# Designing a minibinder against a Corynebacterium tail assembly chaperone

The binder covers a largely helical surface of a Corynebacterium tail assembly chaperone, where exposed nonpolar side chains lie among glutamines and acidic residues, bordered by loops. It has 87 residues and meets this surface mainly through its first helix, with support from its second and fourth.

Target sequence, possibly one domain of the protein: MSAKVFTWTINNGPKAGKTITLPADPVNKLGVGFHRRHRKDSPEEQMWAQVEALADDKNLDLIDTLWPDEFSEFMEAWQGGSMGESNESSES

Starting binder: SKMIMALMNFLYNTNSKLLKLMIKGGASADDLRDFIEYIKDLFLQLDPDLVELFKKIPSSNIKSPDDALKFMESLRKFLKKKKKKLQ

Predicted complex (target, then binder):
């Protein structure tokens, strides 16, 4: 059974220690129709459409505070977490 | 940079899962080739250097689900290598 919720504890910036909570497995949660409707959008627009469709205002405010390199790690863990079972800490 | 890598990771993870769903649903070889071309177009918007990888895997070589999955594995390896170079 896959996890229903994905969590990320913020490492850097003014919200360090706070937790972002999002649905696990966003691709399946949104369904094929969502991805089809956005297929002609730029990569950036597709990414933000997915984030904004799944994050409530509280979590969007938290995501907005992430440093760029932490945002990259957060997205990798959220989108690809089933591939590596990453924890919140960065691993090189 | 870091934002470009985030976008490439997003595209990889999203489209890898969508590809697997297409395969599970019985997608034809034509459907798989079209989807691989779509993936290539998205990635080239972010990193033109990928043209060299994509030359080695023309979409005409995609004749089965295994071919499509091998393409995605090659792309994954490229992204891991690119991430290491940024460190």
């Amino acid at each position: 059974m896959s996890a229903k919720v994905f969590t990320w504890t913020i490492n850097n910036g003014p919200k360090a220690g706070k937790t972002i909570t999002l649905p696990a497995d966003p691709v399946n949660k949104l369904g094929v129709g969502f991805h089809r409707r956005h297929r002609k959008d730029s990569p950036e627009e597709q990414m933000w459409a997915q984030v904004e469709a799944l994050a409530d205002d509280k979590n969007l405010d938290l995501i907005d505070t992430l440093w760029p390199d932490e945002f990259s790690e957060f997205m990798e863990a959220w989108q690809g977490g089933s591939m590596g079972e990453s924890n919140e800490s960065s691993e090189s | 940079s870091k934002m470009i890598m985030a976008l490439m990771n997003f595209l990889y993870n999203t489209n890898s899962k969508l590809l697997k769903l297409m395969i599970k649903g019985g997608a034809s070889a034509d459907d798989l080739r079209d989807f691989i071309e779509y993936i290539k177009d998205l990635f080239l918007q972010l990193d033109p250097d990928l043209v060299e990888l994509f030359k080695k895997i023309p979409s005409s070589n995609i004749k089965s689900p295994d071919d499509a999955l091998k393409f995605m594995e090659s792309l994954r390896k490229f992204l891991k290598k690119k991430k290491k170079k940024l460190q």

All structures and binding effects described here are computed, and none is measured. Each design is made from, and compared with, the best one so far, called the parent. Edits are always to the binder.

## T14K and P65G

With T14K and P65G, the design is predicted to bind more tightly and becomes the parent. In helix 1, T14 touches only the target's V27. Lysine keeps that contact, lies against target H35 and hydrogen-bonds to target Q46, while the binder's N9 engages the target's G81–M83 loop. Position 65, in helix 4, makes no lasting contact. Lysine's reach is the likelier explanation, although neither edit is tested alone.

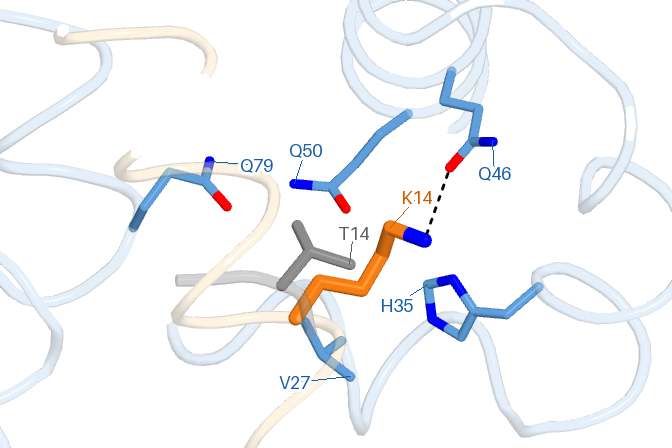
T14K near target V27, H35 and Q46, with the old side chain gray, the new one orange and target residues blue. Dashes in these pictures mark polar contacts in a single prediction; the text counts only contacts that most of the models share.

## A6N, N9Q and Q45N

Combining A6N, N9Q and Q45N leaves predicted binding about the same, so the parent stays. The pose shifts. Binder N6 hydrogen-bonds to target P68 and S72, Q9 trades its backbone bonds with the target's loop for bonds to S72, and the shorter N45 in helix 2 leaves target P43. The new polar contacts may simply offset those lost.

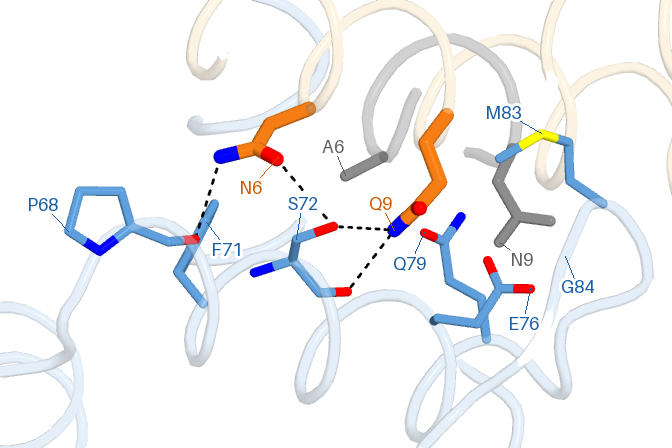
N9Q and A6N near target P68, S72, E76 and M83.

## I39V

I39V has no appreciable computed effect and is set aside. Neither side chain at this helix 2 position stays in contact with the target, so removing a methyl group presumably matters little.

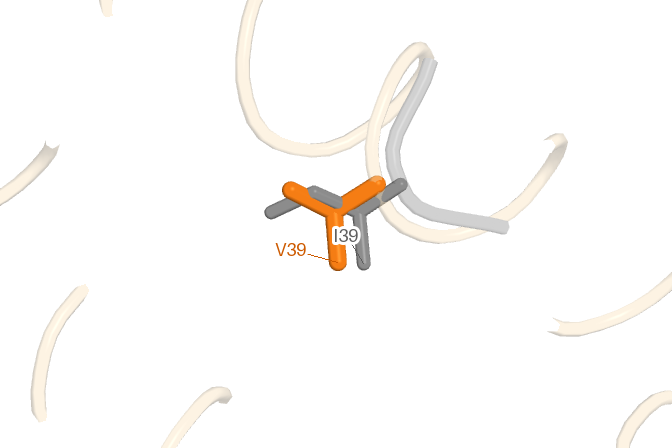
I39V, with no target residue close enough to draw.

## D66E and K80E

The model finds binding about as likely with D66E and K80E, and the parent stands. Both lie in helix 4, where position 66 remains clear of the target. Glutamate at 80 gives up lysine's contact with target M83, and binder N9 loses part of its hold on that loop, apparently at little cost.

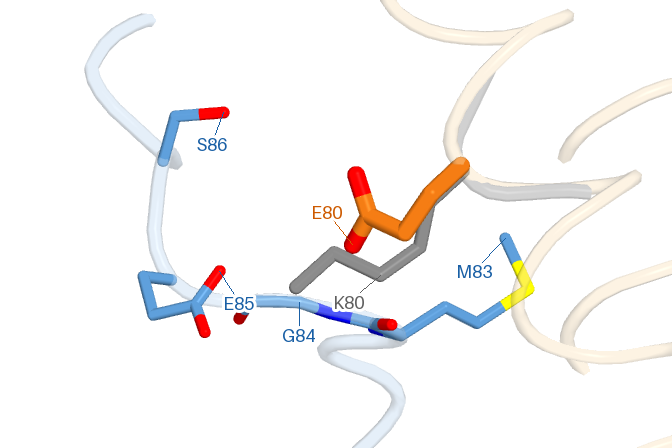
K80E near target M83, G84 and E85.

## Y12R and N13R

Together, Y12R and N13R are predicted to impair binding and are discarded. In helix 1, Y12 rests on target M83 and N13 hydrogen-bonds to the backbone of target Q79, G81 and G84. The arginines lose these interactions, and binder N9 also releases the loop. R13 forms a salt bridge with target E85, which seems insufficient compensation.

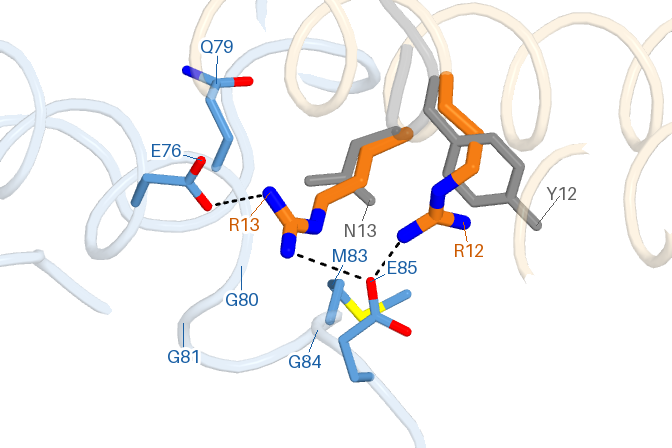
N13R and Y12R near target Q79, G81, M83 and E85.

## A6M

A6M is computed to be favorable, and this design becomes the parent. Alanine in helix 1 reaches only the target's S72, whereas methionine also meets its M47, F71 and M75. As the sole edit, it earns the credit, probably because its flexible side chain covers a nonpolar patch that alanine leaves underfilled.

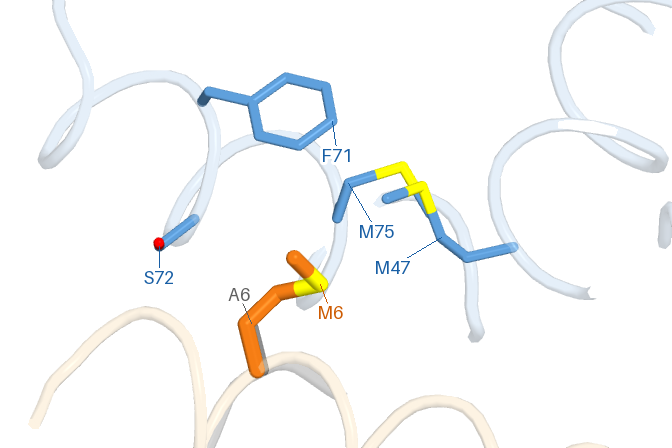
A6M near target M47, F71, S72 and M75.

## M6I

Predicted binding holds roughly steady with M6I, so methionine remains. Isoleucine misses target M47 but retains F71, S72 and M75, suggesting that a shorter aliphatic side chain covers enough of the patch.

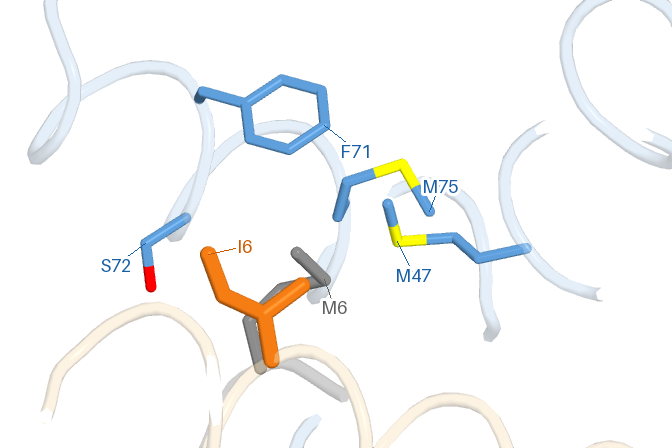
M6I near target M47, F71, S72 and M75.

## L11K

L11K makes the design far less likely to bind, by the model, and is rejected. The parent's L11, in helix 1, lies against target P43. No reliable pose emerges with lysine, so new contacts cannot be read. Burying a charge against the proline ring is a plausible cause.

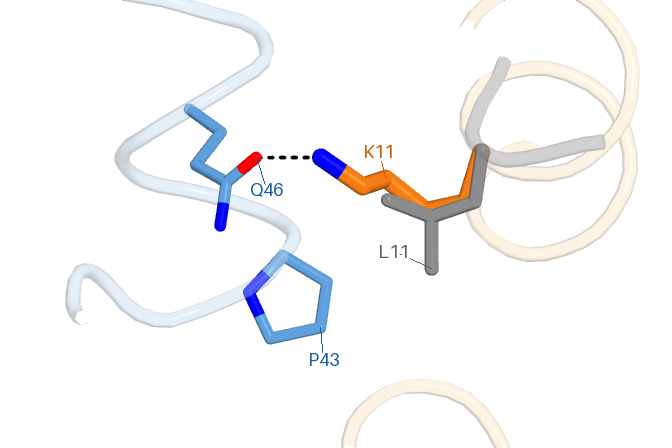
L11K near target P43 and Q46.

## Y12F, L21I and Y38N

The design carrying Y12F, L21I and Y38N is predicted to bind more tightly and takes over as parent. F12 keeps the aromatic contact with target M83. Further along helix 1, L21 only grazes target N28, whereas I21 settles against V32. In helix 2, N38 keeps a hydrogen bond to the backbone of target R39 but loses tyrosine's packing there and its bond to target Q46. The gain cannot be assigned to one edit.

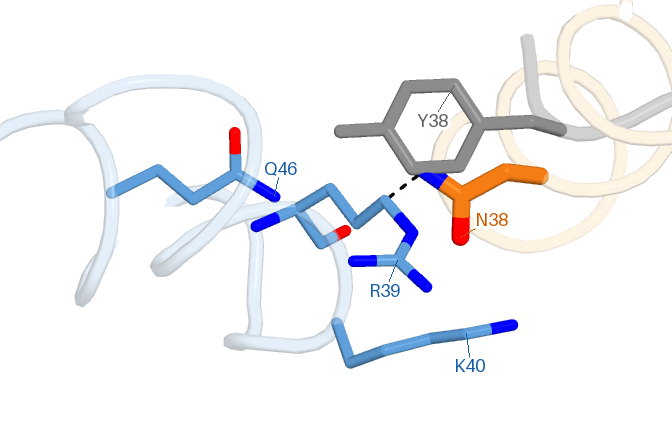
Y38N near target R39, K40 and Q46.

## M6H, L79V and K83Y

M6H, L79V and K83Y are jointly computed to be unfavorable, and none is kept. Histidine meets the same patch as methionine but is more polar. In helix 4, V79 still touches target M83, while Y83 loses lysine's salt bridge to target E76 and hydrogen bond to S82. Either the added polarity or the lost bonds could contribute.

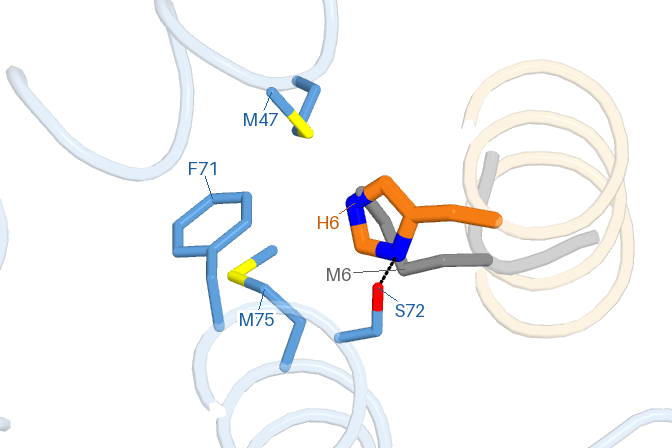
M6H near target M47, F71, S72 and M75.

## K17R, L42A and K83M

Weaker binding is predicted for K17R with L42A and K83M, so the parent is retained. Arginine in helix 1 preserves lysine's salt bridge to target D25 and contact with V27. Alanine in helix 2 scarcely reaches target P43, which leucine covers, and the new methionine exchanges bonds to target E76 and S82 for contact with the target's M83. These latter two edits are the likelier causes.

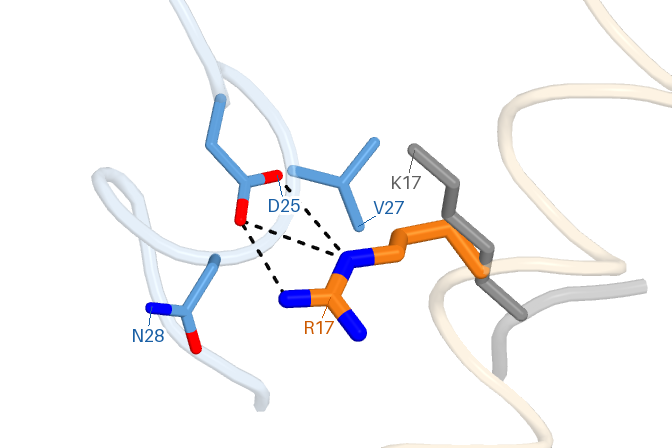
K17R near target D25, V27 and N28.

## N9Y, L42M and L46N

With N9Y, L42M and L46N, the design is predicted to bind much more weakly and is dropped. Tyrosine lies against target E76 and M83 without asparagine's backbone hydrogen bonds. In helix 2, M42 only brushes target P43, and N46 puts a polar amide against it in place of leucine. Poorer nonpolar cover of the proline may explain much of the loss.

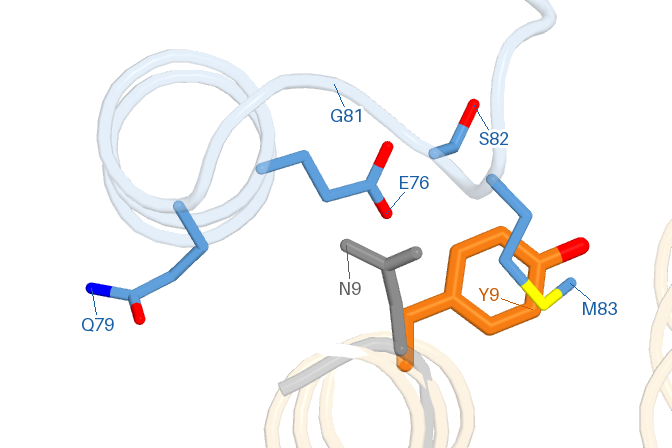
N9Y near target E76, G81, S82 and M83.

## L11Y

L11Y is predicted to impair binding, and leucine stays. Tyrosine still touches target P43, but binder Q45 loses that contact and binder N13 changes backbone partners. The larger ring may fit poorly where leucine sits comfortably.

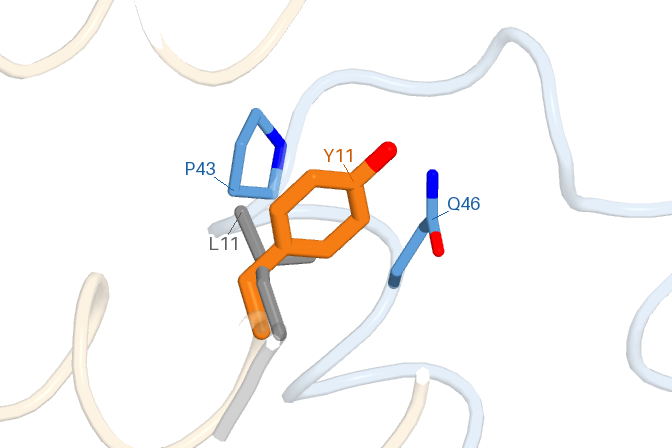
L11Y near target P43 and Q46.

## N9T, L79M and K80W

Little changes in computed binding with N9T, L79M and K80W, which are not adopted. Threonine touches target E76 instead of bonding to the loop backbone, and neither helix 4 replacement maintains contact with target M83. These loop contacts therefore appear dispensable.

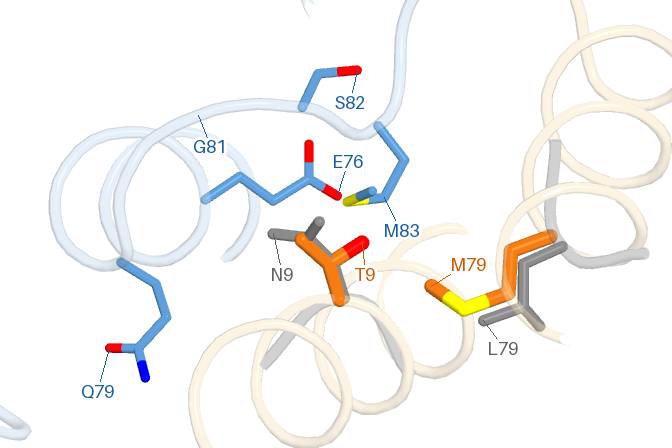
N9T and L79M near target E76, G81 and M83.

## N9K and F10L

N9K with F10L is about as likely to bind as the parent, by the model, and does not replace it. K9 trades the loop hydrogen bonds for a salt bridge to target E76, while binder K83 loses its own. In helix 1, L10 keeps phenylalanine's contacts with target M47 and Q79, loses Q46 and Q50, and gains M75. The exchanges seem to balance.

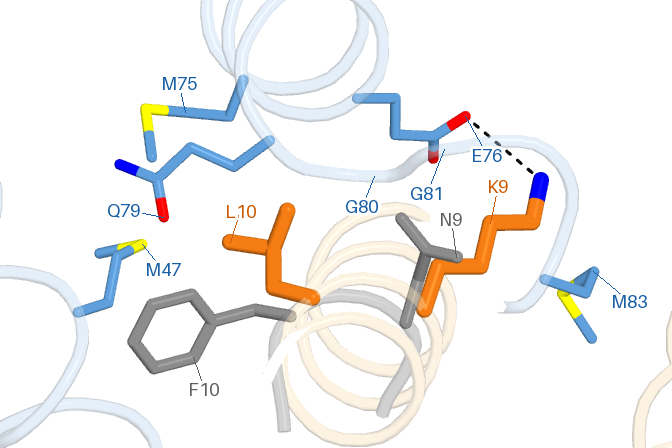
F10L and N9K near target M47, M75, E76 and Q79.

## L11N, I21S and R76L

The combination of L11N, I21S and R76L is computed to be unfavorable and is not carried forward. N11 hydrogen-bonds to the backbone of target P43 but replaces a nonpolar partner for its ring. S21 loses target V32, while L76 in helix 4 keeps arginine's contact with target M83 and adds G84. Given the other results at position 11, losing that leucine is a reasonable suspect.

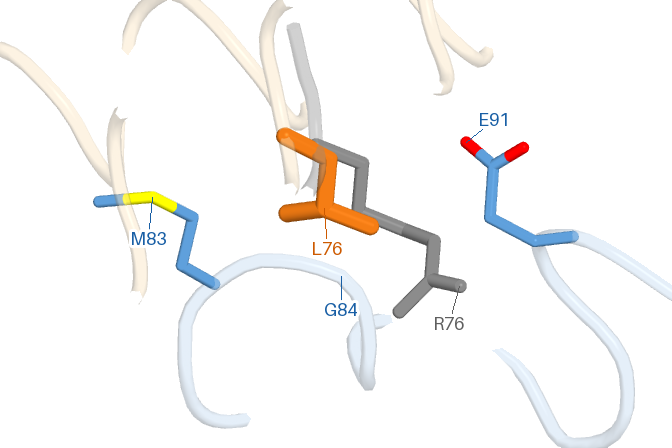
R76L near target M83, G84 and E91.

## I21N

I21N is essentially neutral in the model, and the parent is unchanged. Asparagine exchanges isoleucine's packing on target V32 for a hydrogen bond to target N28, so this edge position appears to accept either chemistry.

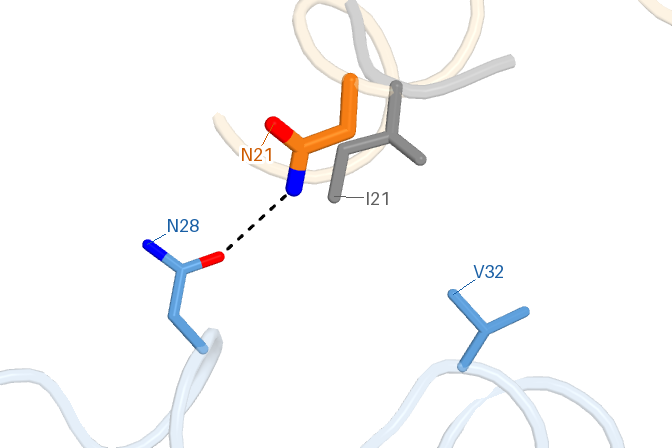
I21N near target N28 and V32.

## M6F and L7V

Much weaker binding is predicted with M6F and L7V, and both are rejected. Phenylalanine touches the same residues as methionine, though its rigid ring may crowd them. Valine gives up leucine's contacts with target E44 and M47 and meets P43 instead. Either change could disturb how helix 1 sits.

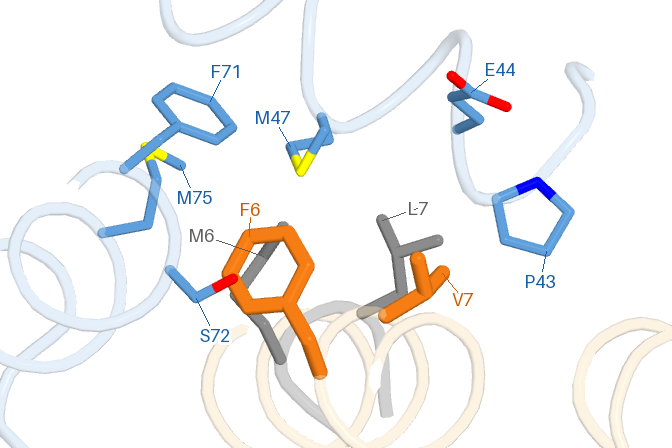
M6F and L7V near target P43, E44, M47 and F71.

## K2Y

K2Y leaves computed binding much as it is, so lysine is kept. At the start of helix 1, tyrosine retains contact with target D69 but loses S72 and the salt bridge to E73. That peripheral charge pair seems to contribute little.

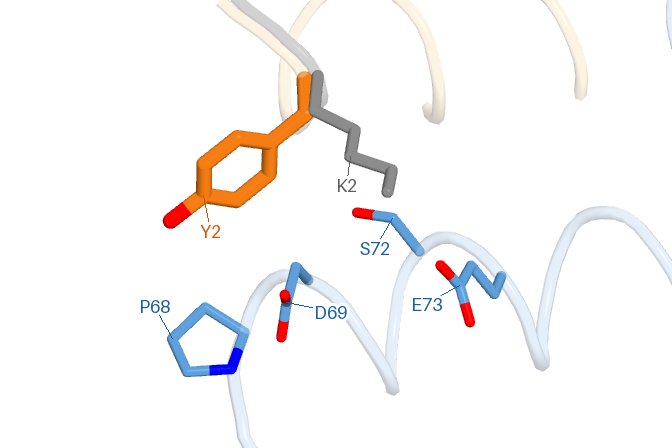
K2Y near target D69, S72 and E73.

## What the target favors

The best design carries A6M, Y12F, T14K, L21I, Y38N and P65G. It has a confidently modelled interface and is predicted to bind far more tightly than the starting binder.

Final binder: SKMIMMLMNFLFNKNSKLLKIMIKGGASADDLRDFIENIKDLFLQLDPDLVELFKKIPSSNIKSGDDALKFMESLRKFLKKKKKKLQ

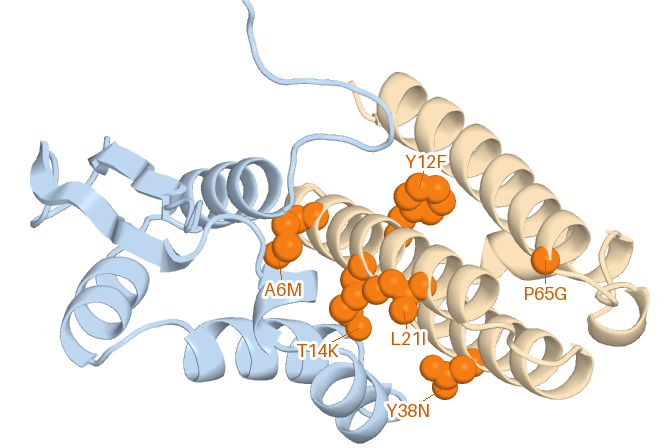
The final complex, with the target pale blue, the binder pale orange and side chains that differ from the start as orange spheres.

The predictions favor an interface built on aliphatic side chains. Binder position 6 suits methionine or isoleucine against target F71 and M75, with L7 and a nonpolar residue at 10 covering target M47. Around target P43, they favor leucine at binder position 11 and, less directly because those edits come in groups, at 42 and 46.

Around this core, the best design uses K14 to reach target H35 and Q46, K17 to pair with target D25, N13 to bond to the target's backbone, and an aromatic residue at 12 against target M83. Binder positions 2, 9, 21 and 80 appear more tolerant.

The clearest things to avoid are lysine and tyrosine at binder position 11. Combined edits also caution against histidine or phenylalanine at 6, shortening L7 or L42, a polar residue at 11 or 46, paired arginines at 12 and 13, and replacing K83. Extra hydrogen bonds or salt bridges do not by themselves promise tighter predicted binding.